Interviewer: What is the target?

Designer: The TnpV protein from Eubacteriales, or possibly one domain of it. The binder is a nanobody.

Interviewer: And the site?

Designer: A mostly helical surface that mixes hydrophobic and charged side chains. Every structure and every effect on binding here is computed by a model, not measured.

Interviewer: The target sequence is: MEKYDENENLKKEYYDESNGLWYKLKGDYYYPMIAVPKQEKISLGKYGRARLNYIKQHKKYLYTELMMTGTLNQHLAEIDKTANQIVNEIVCEMARKENVPIHYDGKMNQLEWVGLMNNYKNCAKEIIYSESIYY

The starting nanobody, numbered sequentially rather than by an antibody scheme, is: QVQLVESGGGLVQAGGSLRLSCTASGYTFSILRRAWYRQAPGKERELVAAIRRLGGTEYADSVKGRFTISRDNTKNTVSLQMDSLKPEDTAVYYCNARVFNPEYSGPSDFWGQGTQVTVSS

Computed backbone of the complex, before any changes:
Amino acid sequence: MEKYDENENLKKEYYDESNGLWYKLKGDYYYPMIAVPKQEKISLGKYGRARLNYIKQHKKYLYTELMMTGTLNQHLAEIDKTANQIVNEIVCEMARKENVPIHYDGKMNQLEWVGLMNNYKNCAKEIIYSESIYY
Amino acid sequence: QVQLVESGGGLVQAGGSLRLSCTASGYTFSILRRAWYRQAPGKERELVAAIRRLGGTEYADSVKGRFTISRDNTKNTVSLQMDSLKPEDTAVYYCNARVFNPEYSGPSDFWGQGTQVTVSS
Repeated sequence: MEKYDENENLKKEYYDESNGLWYKLKGDYYYPMIAVPKQEKISLGKYGRARLNYIKQHKKYLYTELMMTGTLNQHLAEIDKTANQIVNEIVCEMARKENVPIHYDGKMNQLEWVGLMNNYKNCAKEIIYSESIYY
Repeated sequence: QVQLVESGGGLVQAGGSLRLSCTASGYTFSILRRAWYRQAPGKERELVAAIRRLGGTEYADSVKGRFTISRDNTKNTVSLQMDSLKPEDTAVYYCNARVFNPEYSGPSDFWGQGTQVTVSS
């Protein structure tokens, strides 16, 4: 009876409560619907993870829309890419202003150079989170 | 120094459309956010629309569904398409760019001179 509609015609799809599966009519036989939308696996960087956590908690309609359209991973990957580009730009601008080489060249103490570059990167990270990720 | 040049303002009948444009020049710093603000007589300046470098857009509730912000990075231009205009949209519209400023190790805002939009009944 679950296979038949109100006019006793076979339904194209029906739910079998006994095993919890949907079935689709193909030809003369019903087959279980085990299709999961195919989504490319990607490695998610820290900015993409921060973005994901934020929209899951605070932008649930956006999160649901991105999932339903299959564009979530693309969105997160673009956030990672662009955030890293902005961080690099900011680090370069800070280093240029202070005449610090972008690549270690041996002219200053190496630990000092690493410390300066880490400070620039931390400043850039704070700006990216406050200005760009949490929207 | 960042310079912002606005265009596209004017007088339009209610229900009409205008497109504002703002071109940024003279910058040597990263632009983080572009925005349009407006100020009506006797009111405070308010955000109308913003677009972040990371692609996020934000709109005032009063303009959602009627206004669209867009960005052309190749021309360093941000635009505001304003449709279904109402008399309450009458204001001076200001282009804004938020940039990283290494002198402050933080963001700085730059503003255009403003362009008048007048919507008649």

Each step alters the template, our best design so far. First come Arg52Asn and Thr57Asp in CDR2. Arg52 hydrogen-bonds to the backbone of target Glu131 and lies against Tyr135, while Thr57 has no steady partner. Better binder, worse or equivalent?

Designer: A better binder, by prediction, and the pair becomes the template. Asn52 hydrogen-bonds to the backbone of target Ser132. Asp57 gains a salt bridge and a backbone hydrogen bond with target Lys59. Both plausibly anchor the loop, but their shares can't be separated.

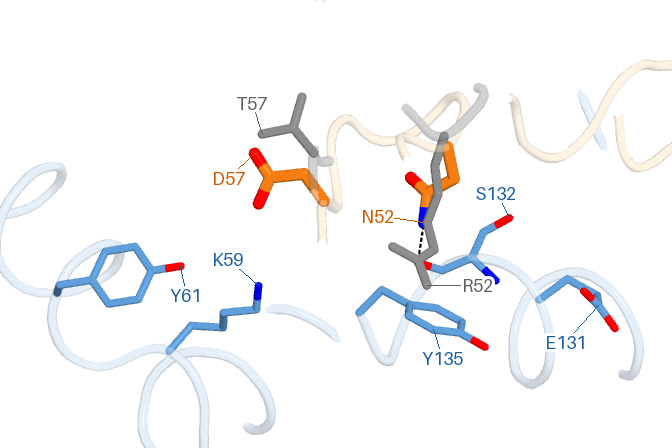
Arg52Asn and Thr57Asp near target Lys59, Glu131, Ser132 and Tyr135, with old side chains gray, new ones orange and target residues blue. Each close-up shows one of several predicted models, with close polar atoms joined by dashes; the text counts only contacts that most of the models share.

Interviewer: Phe100 in CDR3 sits against target Ile90, Glu93, Met94 and Ile127. Does Phe100Lys compromise recognition?

Designer: Yes, predicted recognition is severely compromised, and the model finds no convincing placement for the nanobody. Burying a charge in that largely hydrophobic patch is probably costly.

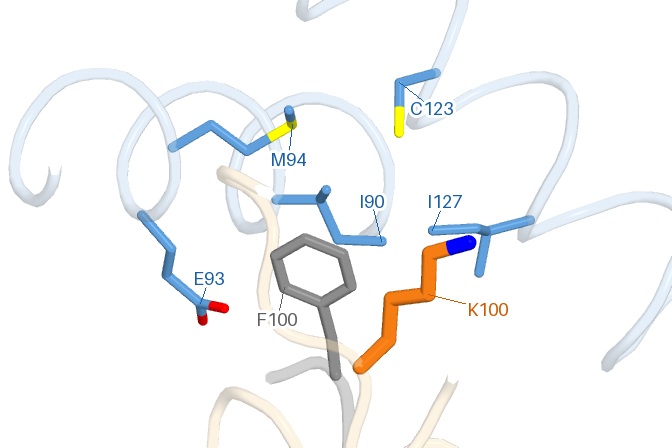
Phe100Lys overlaid on the template's pose, with target Ile90, Glu93, Met94, Cys123 and Ile127.

Interviewer: Pro102, also in CDR3, rests on target Lys97. Does Pro102Phe compromise binding relative to the template?

Designer: Yes, predicted binding falls sharply. The ring adds contacts with target Ile90, Glu93 and Met94, but Asp57 loses target Lys59. Extra bulk, or losing proline's rigidity, may shift the whole nanobody.

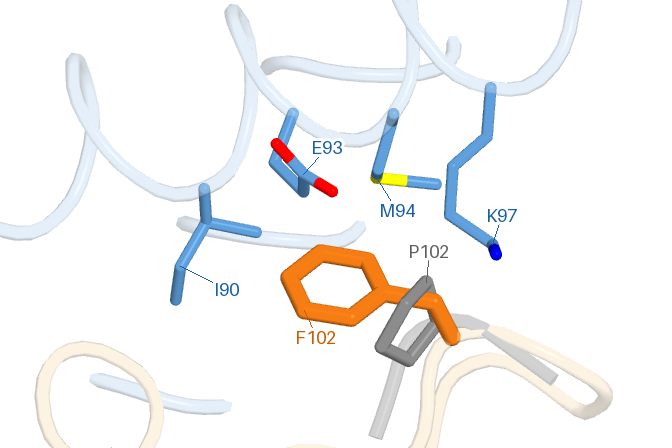
Pro102Phe with target Ile90, Glu93, Met94 and Lys97.

Interviewer: Leu32 in CDR1 touches target Ile127 and Glu131. Is the Leu32Tyr variant a stronger binder?

Designer: No, it's predicted to be far weaker, with no reliable binding position. The space may be too tight for tyrosine.

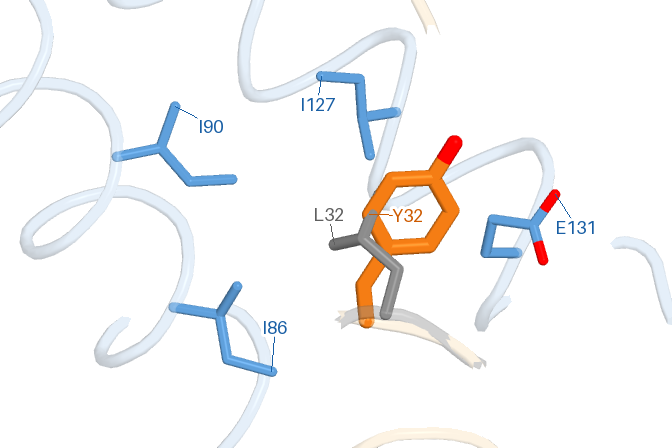
Leu32Tyr with target Ile86, Ile90, Ile127 and Glu131.

Interviewer: Ser30 in CDR1 hydrogen-bonds to target Glu89 and Glu93, and Asp57 pairs with target Lys59. Would Ser30Leu with Asp57Ser improve our hit?

Designer: No, the model sees a major setback. Leu30 merely leans on Glu93, and Ser57 hardly reaches Lys59. Two polar anchors go at once, and either loss could be responsible.

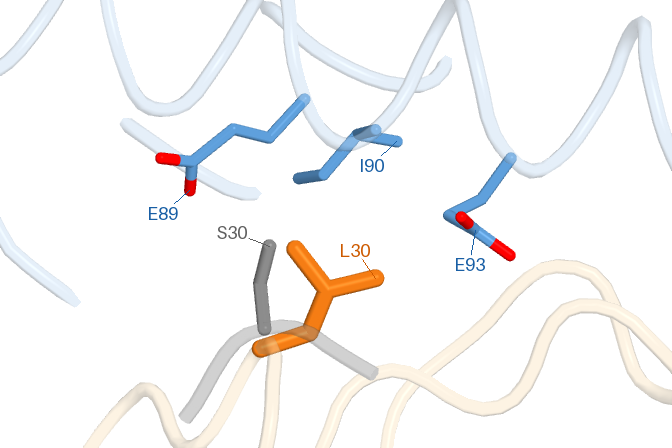
Ser30Leu with target Glu89, Ile90 and Glu93.

Interviewer: Phe29 in CDR1 lies against target Glu93. Arg53 in CDR2 touches target Ile86 and forms a salt bridge with Glu89. How would Phe29Lys with Arg53Tyr change engagement?

Designer: They weaken predicted engagement. Lys29 touches Glu89, while Tyr53 spreads over target Thr82, Ala83, Ile86, Ile128 and Ser132. That broader contact may not repay the lost salt bridge, though losing the ring at 29 could also matter.

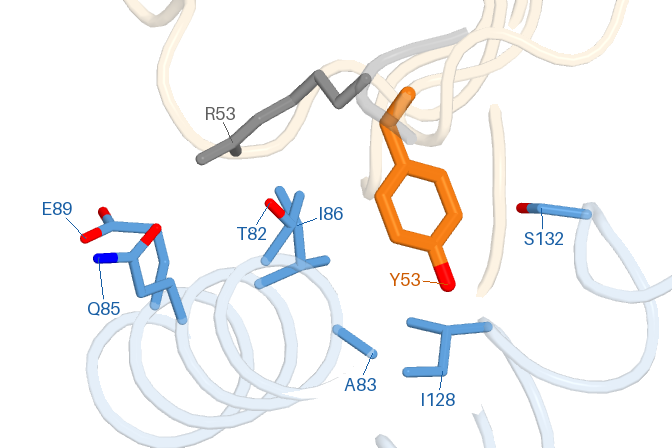
Arg53Tyr with target Thr82, Ala83, Ile86, Glu89, Ile128 and Ser132.

Interviewer: Ser105 in CDR3 only grazes target Met94, Cys123 and Ile127. Evaluate Ser105Ala: better, worse or equivalent?

Designer: Equivalent in the prediction, so the template stays. Alanine just brushes Cys123 and Ile127, and the serine hydroxyl apparently contributes little.

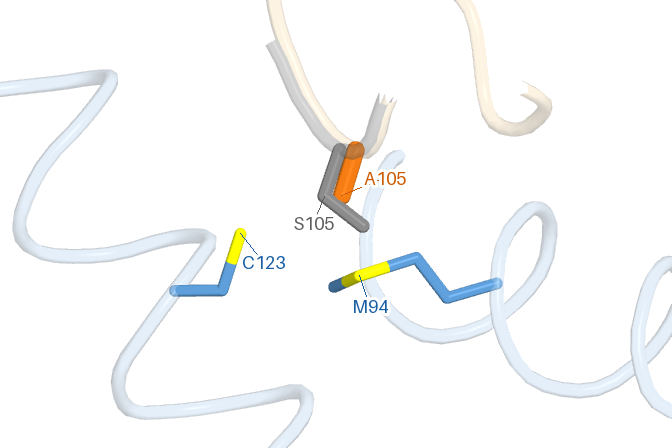
Ser105Ala with target Met94 and Cys123.

Interviewer: Glu58, at the edge of CDR2, touches target Tyr135, and Phe100 occupies its hydrophobic patch. Does Glu58Asp with Phe100Leu compromise recognition?

Designer: Yes, computed recognition suffers badly, and the pose becomes uncertain. Leucine may cover the patch less well than a ring, but shortening residue 58 could share the blame.

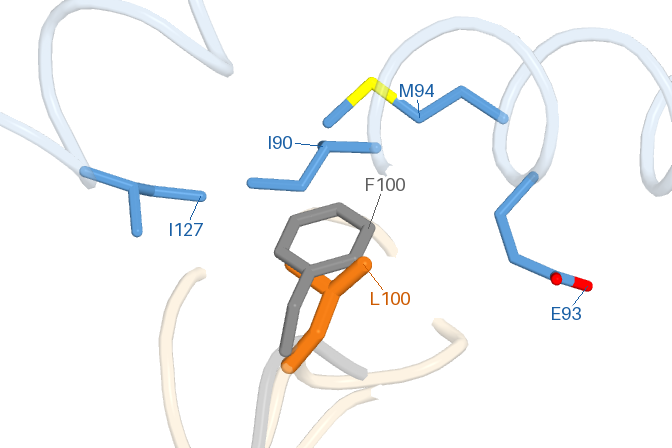
Phe100Leu with target Ile90, Glu93, Met94 and Ile127.

Interviewer: Arg53 forms its salt bridge with target Glu89, and Arg98 in CDR3 forms one with target Glu131. Does Arg53Val with Arg98Lys compromise binding?

Designer: Yes, it's expected to. Lys98 preserves its bridge, whereas Val53 keeps only the contact with target Ile86. The missing Glu89 pairing is my suspect again, although neither swap is isolated.

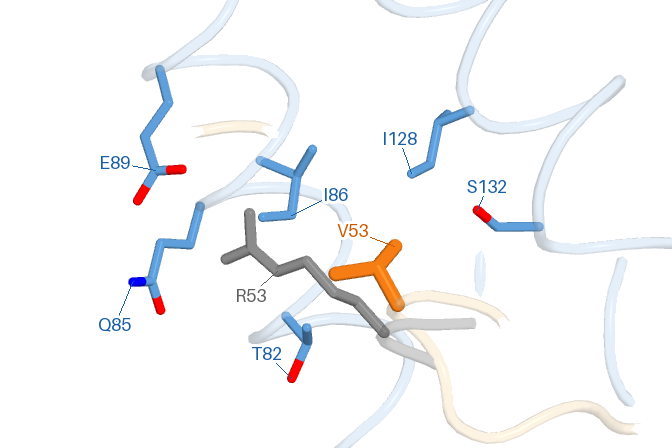
Arg53Val with target Thr82, Ile86, Glu89 and Ser132.

Interviewer: Gly56 in CDR2 barely reaches target Arg51 and Tyr135, and Glu103 in CDR3 rests on target Lys97. Is the variant with Gly56Asn and Glu103Arg stronger?

Designer: No, it's modelled as weaker. Asn56 hydrogen-bonds to target Arg51 and the Ser132 backbone, but its neighbours Asn52, Leu54 and Asp57 each lose a contact. Arg103 largely leaves Lys97. Both a disturbed CDR2 and repulsion between like charges are plausible.

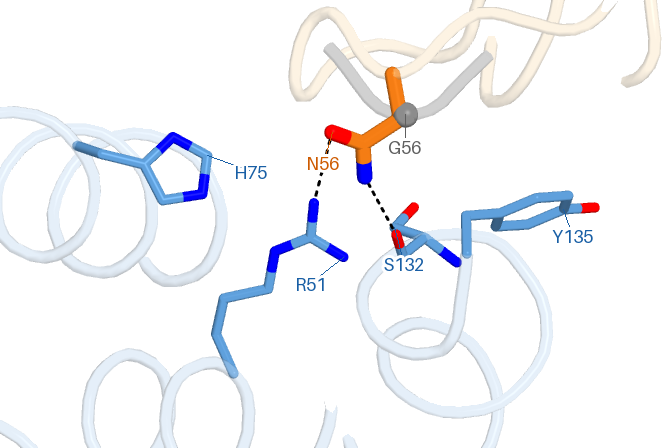
Gly56Asn with target Arg51, His75, Ser132 and Tyr135.

Interviewer: Back to Phe100, against target Ile90, Glu93, Met94 and Ile127. Would Phe100Tyr improve our hit?

Designer: No, it's a predicted setback. Tyrosine keeps the same partners, and Glu103 even gains a salt bridge with target Lys97, so the contacts don't explain it. Perhaps the hydroxyl is awkward to bury.

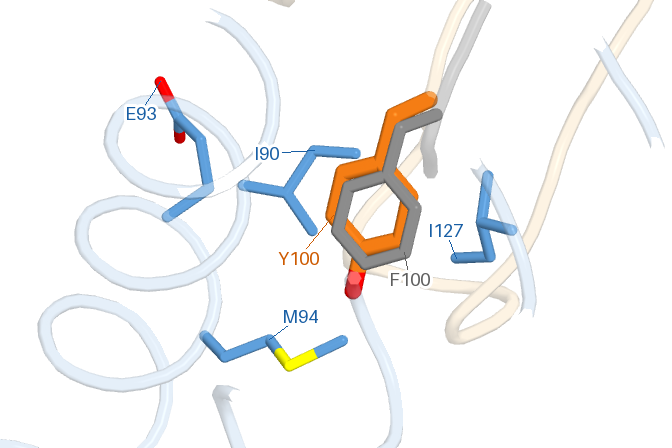
Phe100Tyr with target Ile90, Glu93, Met94 and Ile127.

Interviewer: Phe29 lies against target Glu93, and Ser105 skims target Met94, Cys123 and Ile127. How would Phe29Trp with Ser105Arg change engagement?

Designer: They strengthen computed engagement, and both enter the template. Trp29 still touches Glu93. Arg105 extends along target Met94, Tyr120 and Cys123, forming a salt bridge with Glu98 and a hydrogen bond with Asn119. Its long stem and charged tip seem well suited there, though tryptophan may contribute too.

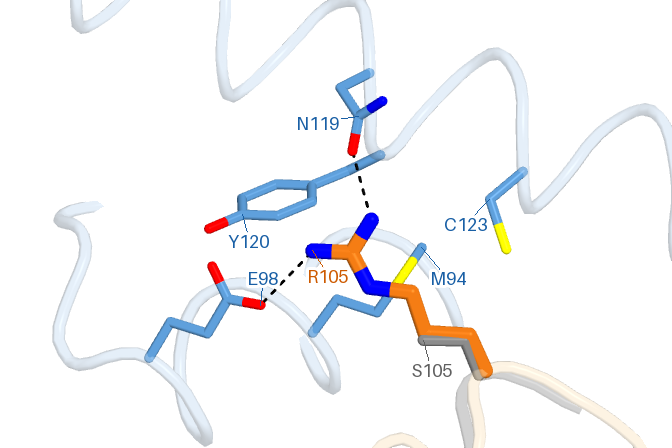
Ser105Arg with target Met94, Glu98, Asn119, Tyr120 and Cys123.

Interviewer: Arg105 now has those partners, and Asn52 holds the backbone of target Ser132. Evaluate Asn52Glu with Arg105Leu: better, worse or equivalent?

Designer: A much worse binder, the model predicts. Glu52 trades Ser132 for target Tyr135, Leu105 makes only glancing contact, and Asp57 loses target Lys59. Both loops probably lose their grip.

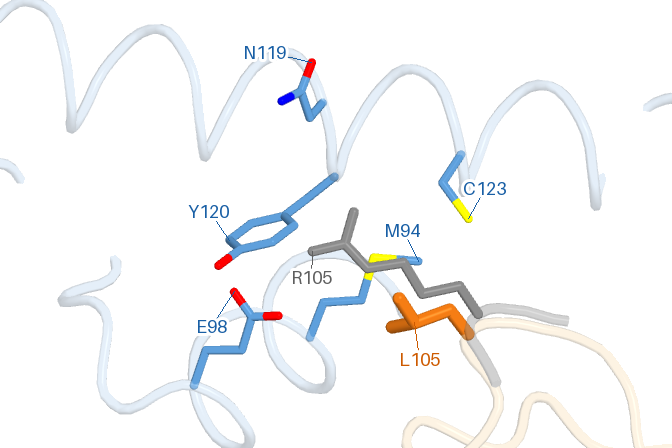
Arg105Leu with target Met94, Glu98, Asn119, Tyr120 and Cys123.

Interviewer: Again Asn52 holds target Ser132, and Glu58 touches target Tyr135. Does Asn52Gln with Glu58Leu compromise recognition?

Designer: Yes, predicted recognition drops. Both new residues scarcely meet the target, and Asp57 again loses target Lys59. That link breaks in both variants that lengthen residue 52, hinting that asparagine's short reach helps seat CDR2.

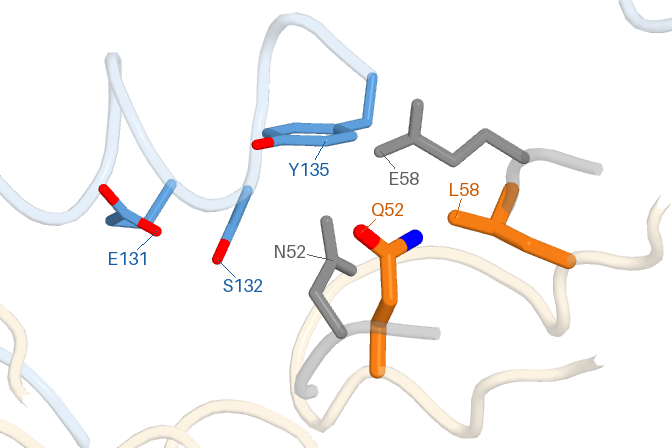
Asn52Gln and Glu58Leu with target Glu131, Ser132 and Tyr135.

Interviewer: With Glu58 on target Tyr135 and Arg105 reaching target Glu98 and Asn119, does Glu58His with Arg105Gln compromise binding?

Designer: Yes, by prediction it does. His58 keeps Tyr135, but Gln105 retains only target Met94. Losing arginine's charge and reach is the likelier cause, though histidine isn't cleared.

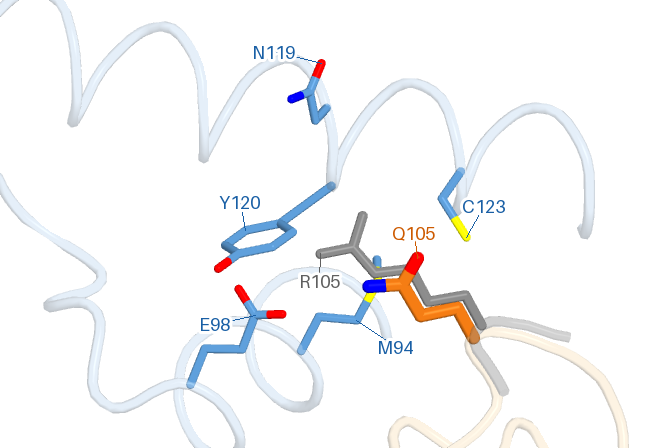
Arg105Gln with target Met94, Glu98, Asn119, Tyr120 and Cys123.

Interviewer: Now Glu58Arg alone, at that same contact with target Tyr135. Is it a stronger binder?

Designer: Yes, stronger in the model, and it becomes the template. Arg58 still touches Tyr135, and the new contacts appear elsewhere. The nanobody's Arg33 now meets Tyr135 and binds target Glu131 through a salt bridge and a hydrogen bond to its backbone. The charge reversal may redirect Arg33 toward the target.

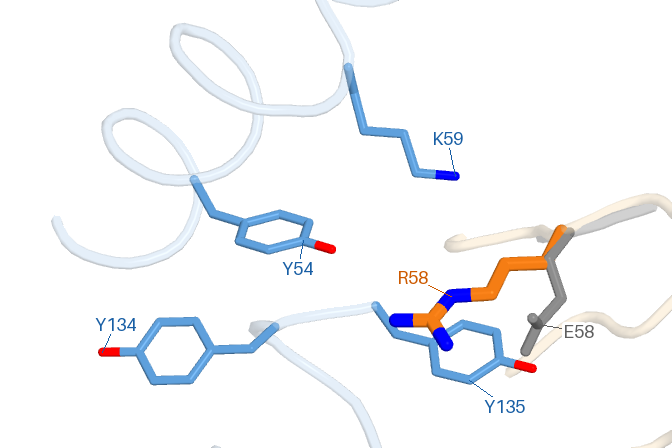
Glu58Arg with target Tyr54, Lys59, Tyr134 and Tyr135.

Interviewer: Leu32 touches target Ile127 and Glu131, and Arg58 touches target Tyr135. Would Leu32Ile with Arg58Ser improve our hit?

Designer: No, it's a computed setback. Ile32 loses Ile127, Ser58 hardly reaches Tyr135, and Arg33's new contacts vanish. That suggests Arg33 depends on arginine at 58, beyond simply removing glutamate, although isoleucine's different branching could also disturb its neighbour.

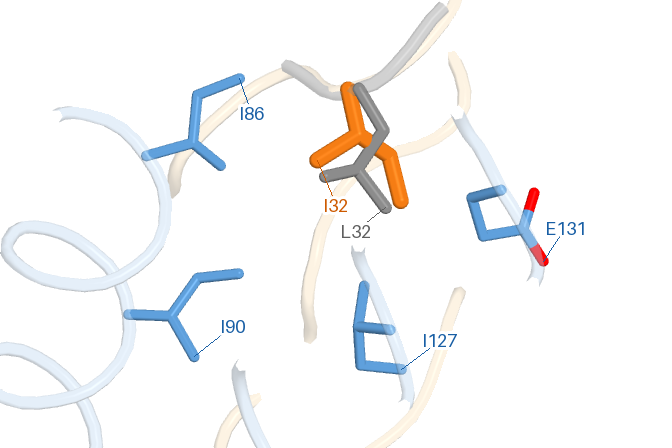
Leu32Ile with target Ile86, Ile90, Ile127 and Glu131.

Interviewer: Which design comes out best overall?

Designer: The one carrying Phe29Trp, Arg52Asn, Thr57Asp, Glu58Arg and Ser105Arg. It's predicted to bind far better than the start, with a confidently modelled interface.

Its sequence is: QVQLVESGGGLVQAGGSLRLSCTASGYTWSILRRAWYRQAPGKERELVAAINRLGGDRYADSVKGRFTISRDNTKNTVSLQMDSLKPEDTAVYYCNARVFNPEYRGPSDFWGQGTQVTVSS

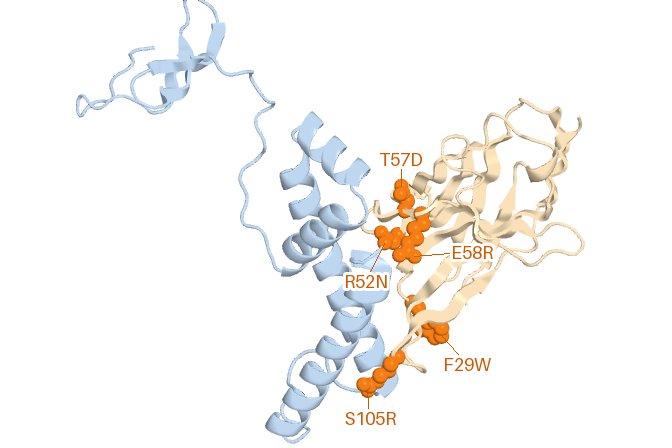
The final complex, with the target pale blue, the nanobody pale orange and side chains that differ from the start as orange spheres.

Interviewer: So what does this target want from a binder?

Designer: The predictions favor closely fitting hydrophobic contacts surrounded by matched charges. That means phenylalanine at 100 against target Ile90, Met94 and Ile127, with leucine at 32 and proline at 102. Leu54, never varied, covers a second patch around target Ile79 and Ile133.

Around those, they favor arginines at 53 for target Glu89, at 33 and 98 for Glu131, and at 105 for Glu98, plus aspartate at 57 for Lys59. Arginine at 58 suits the region around target Tyr135. Short hydrogen-bonding residues fit at 30 and 52, serine and asparagine respectively. Many of these preferences rest on paired swaps, so they are less certain individually.

They argue against a charge or hydroxyl at 100, bulky rings at 32 or 102, longer residues at 52, and extra contacts gained at the expense of an existing salt bridge.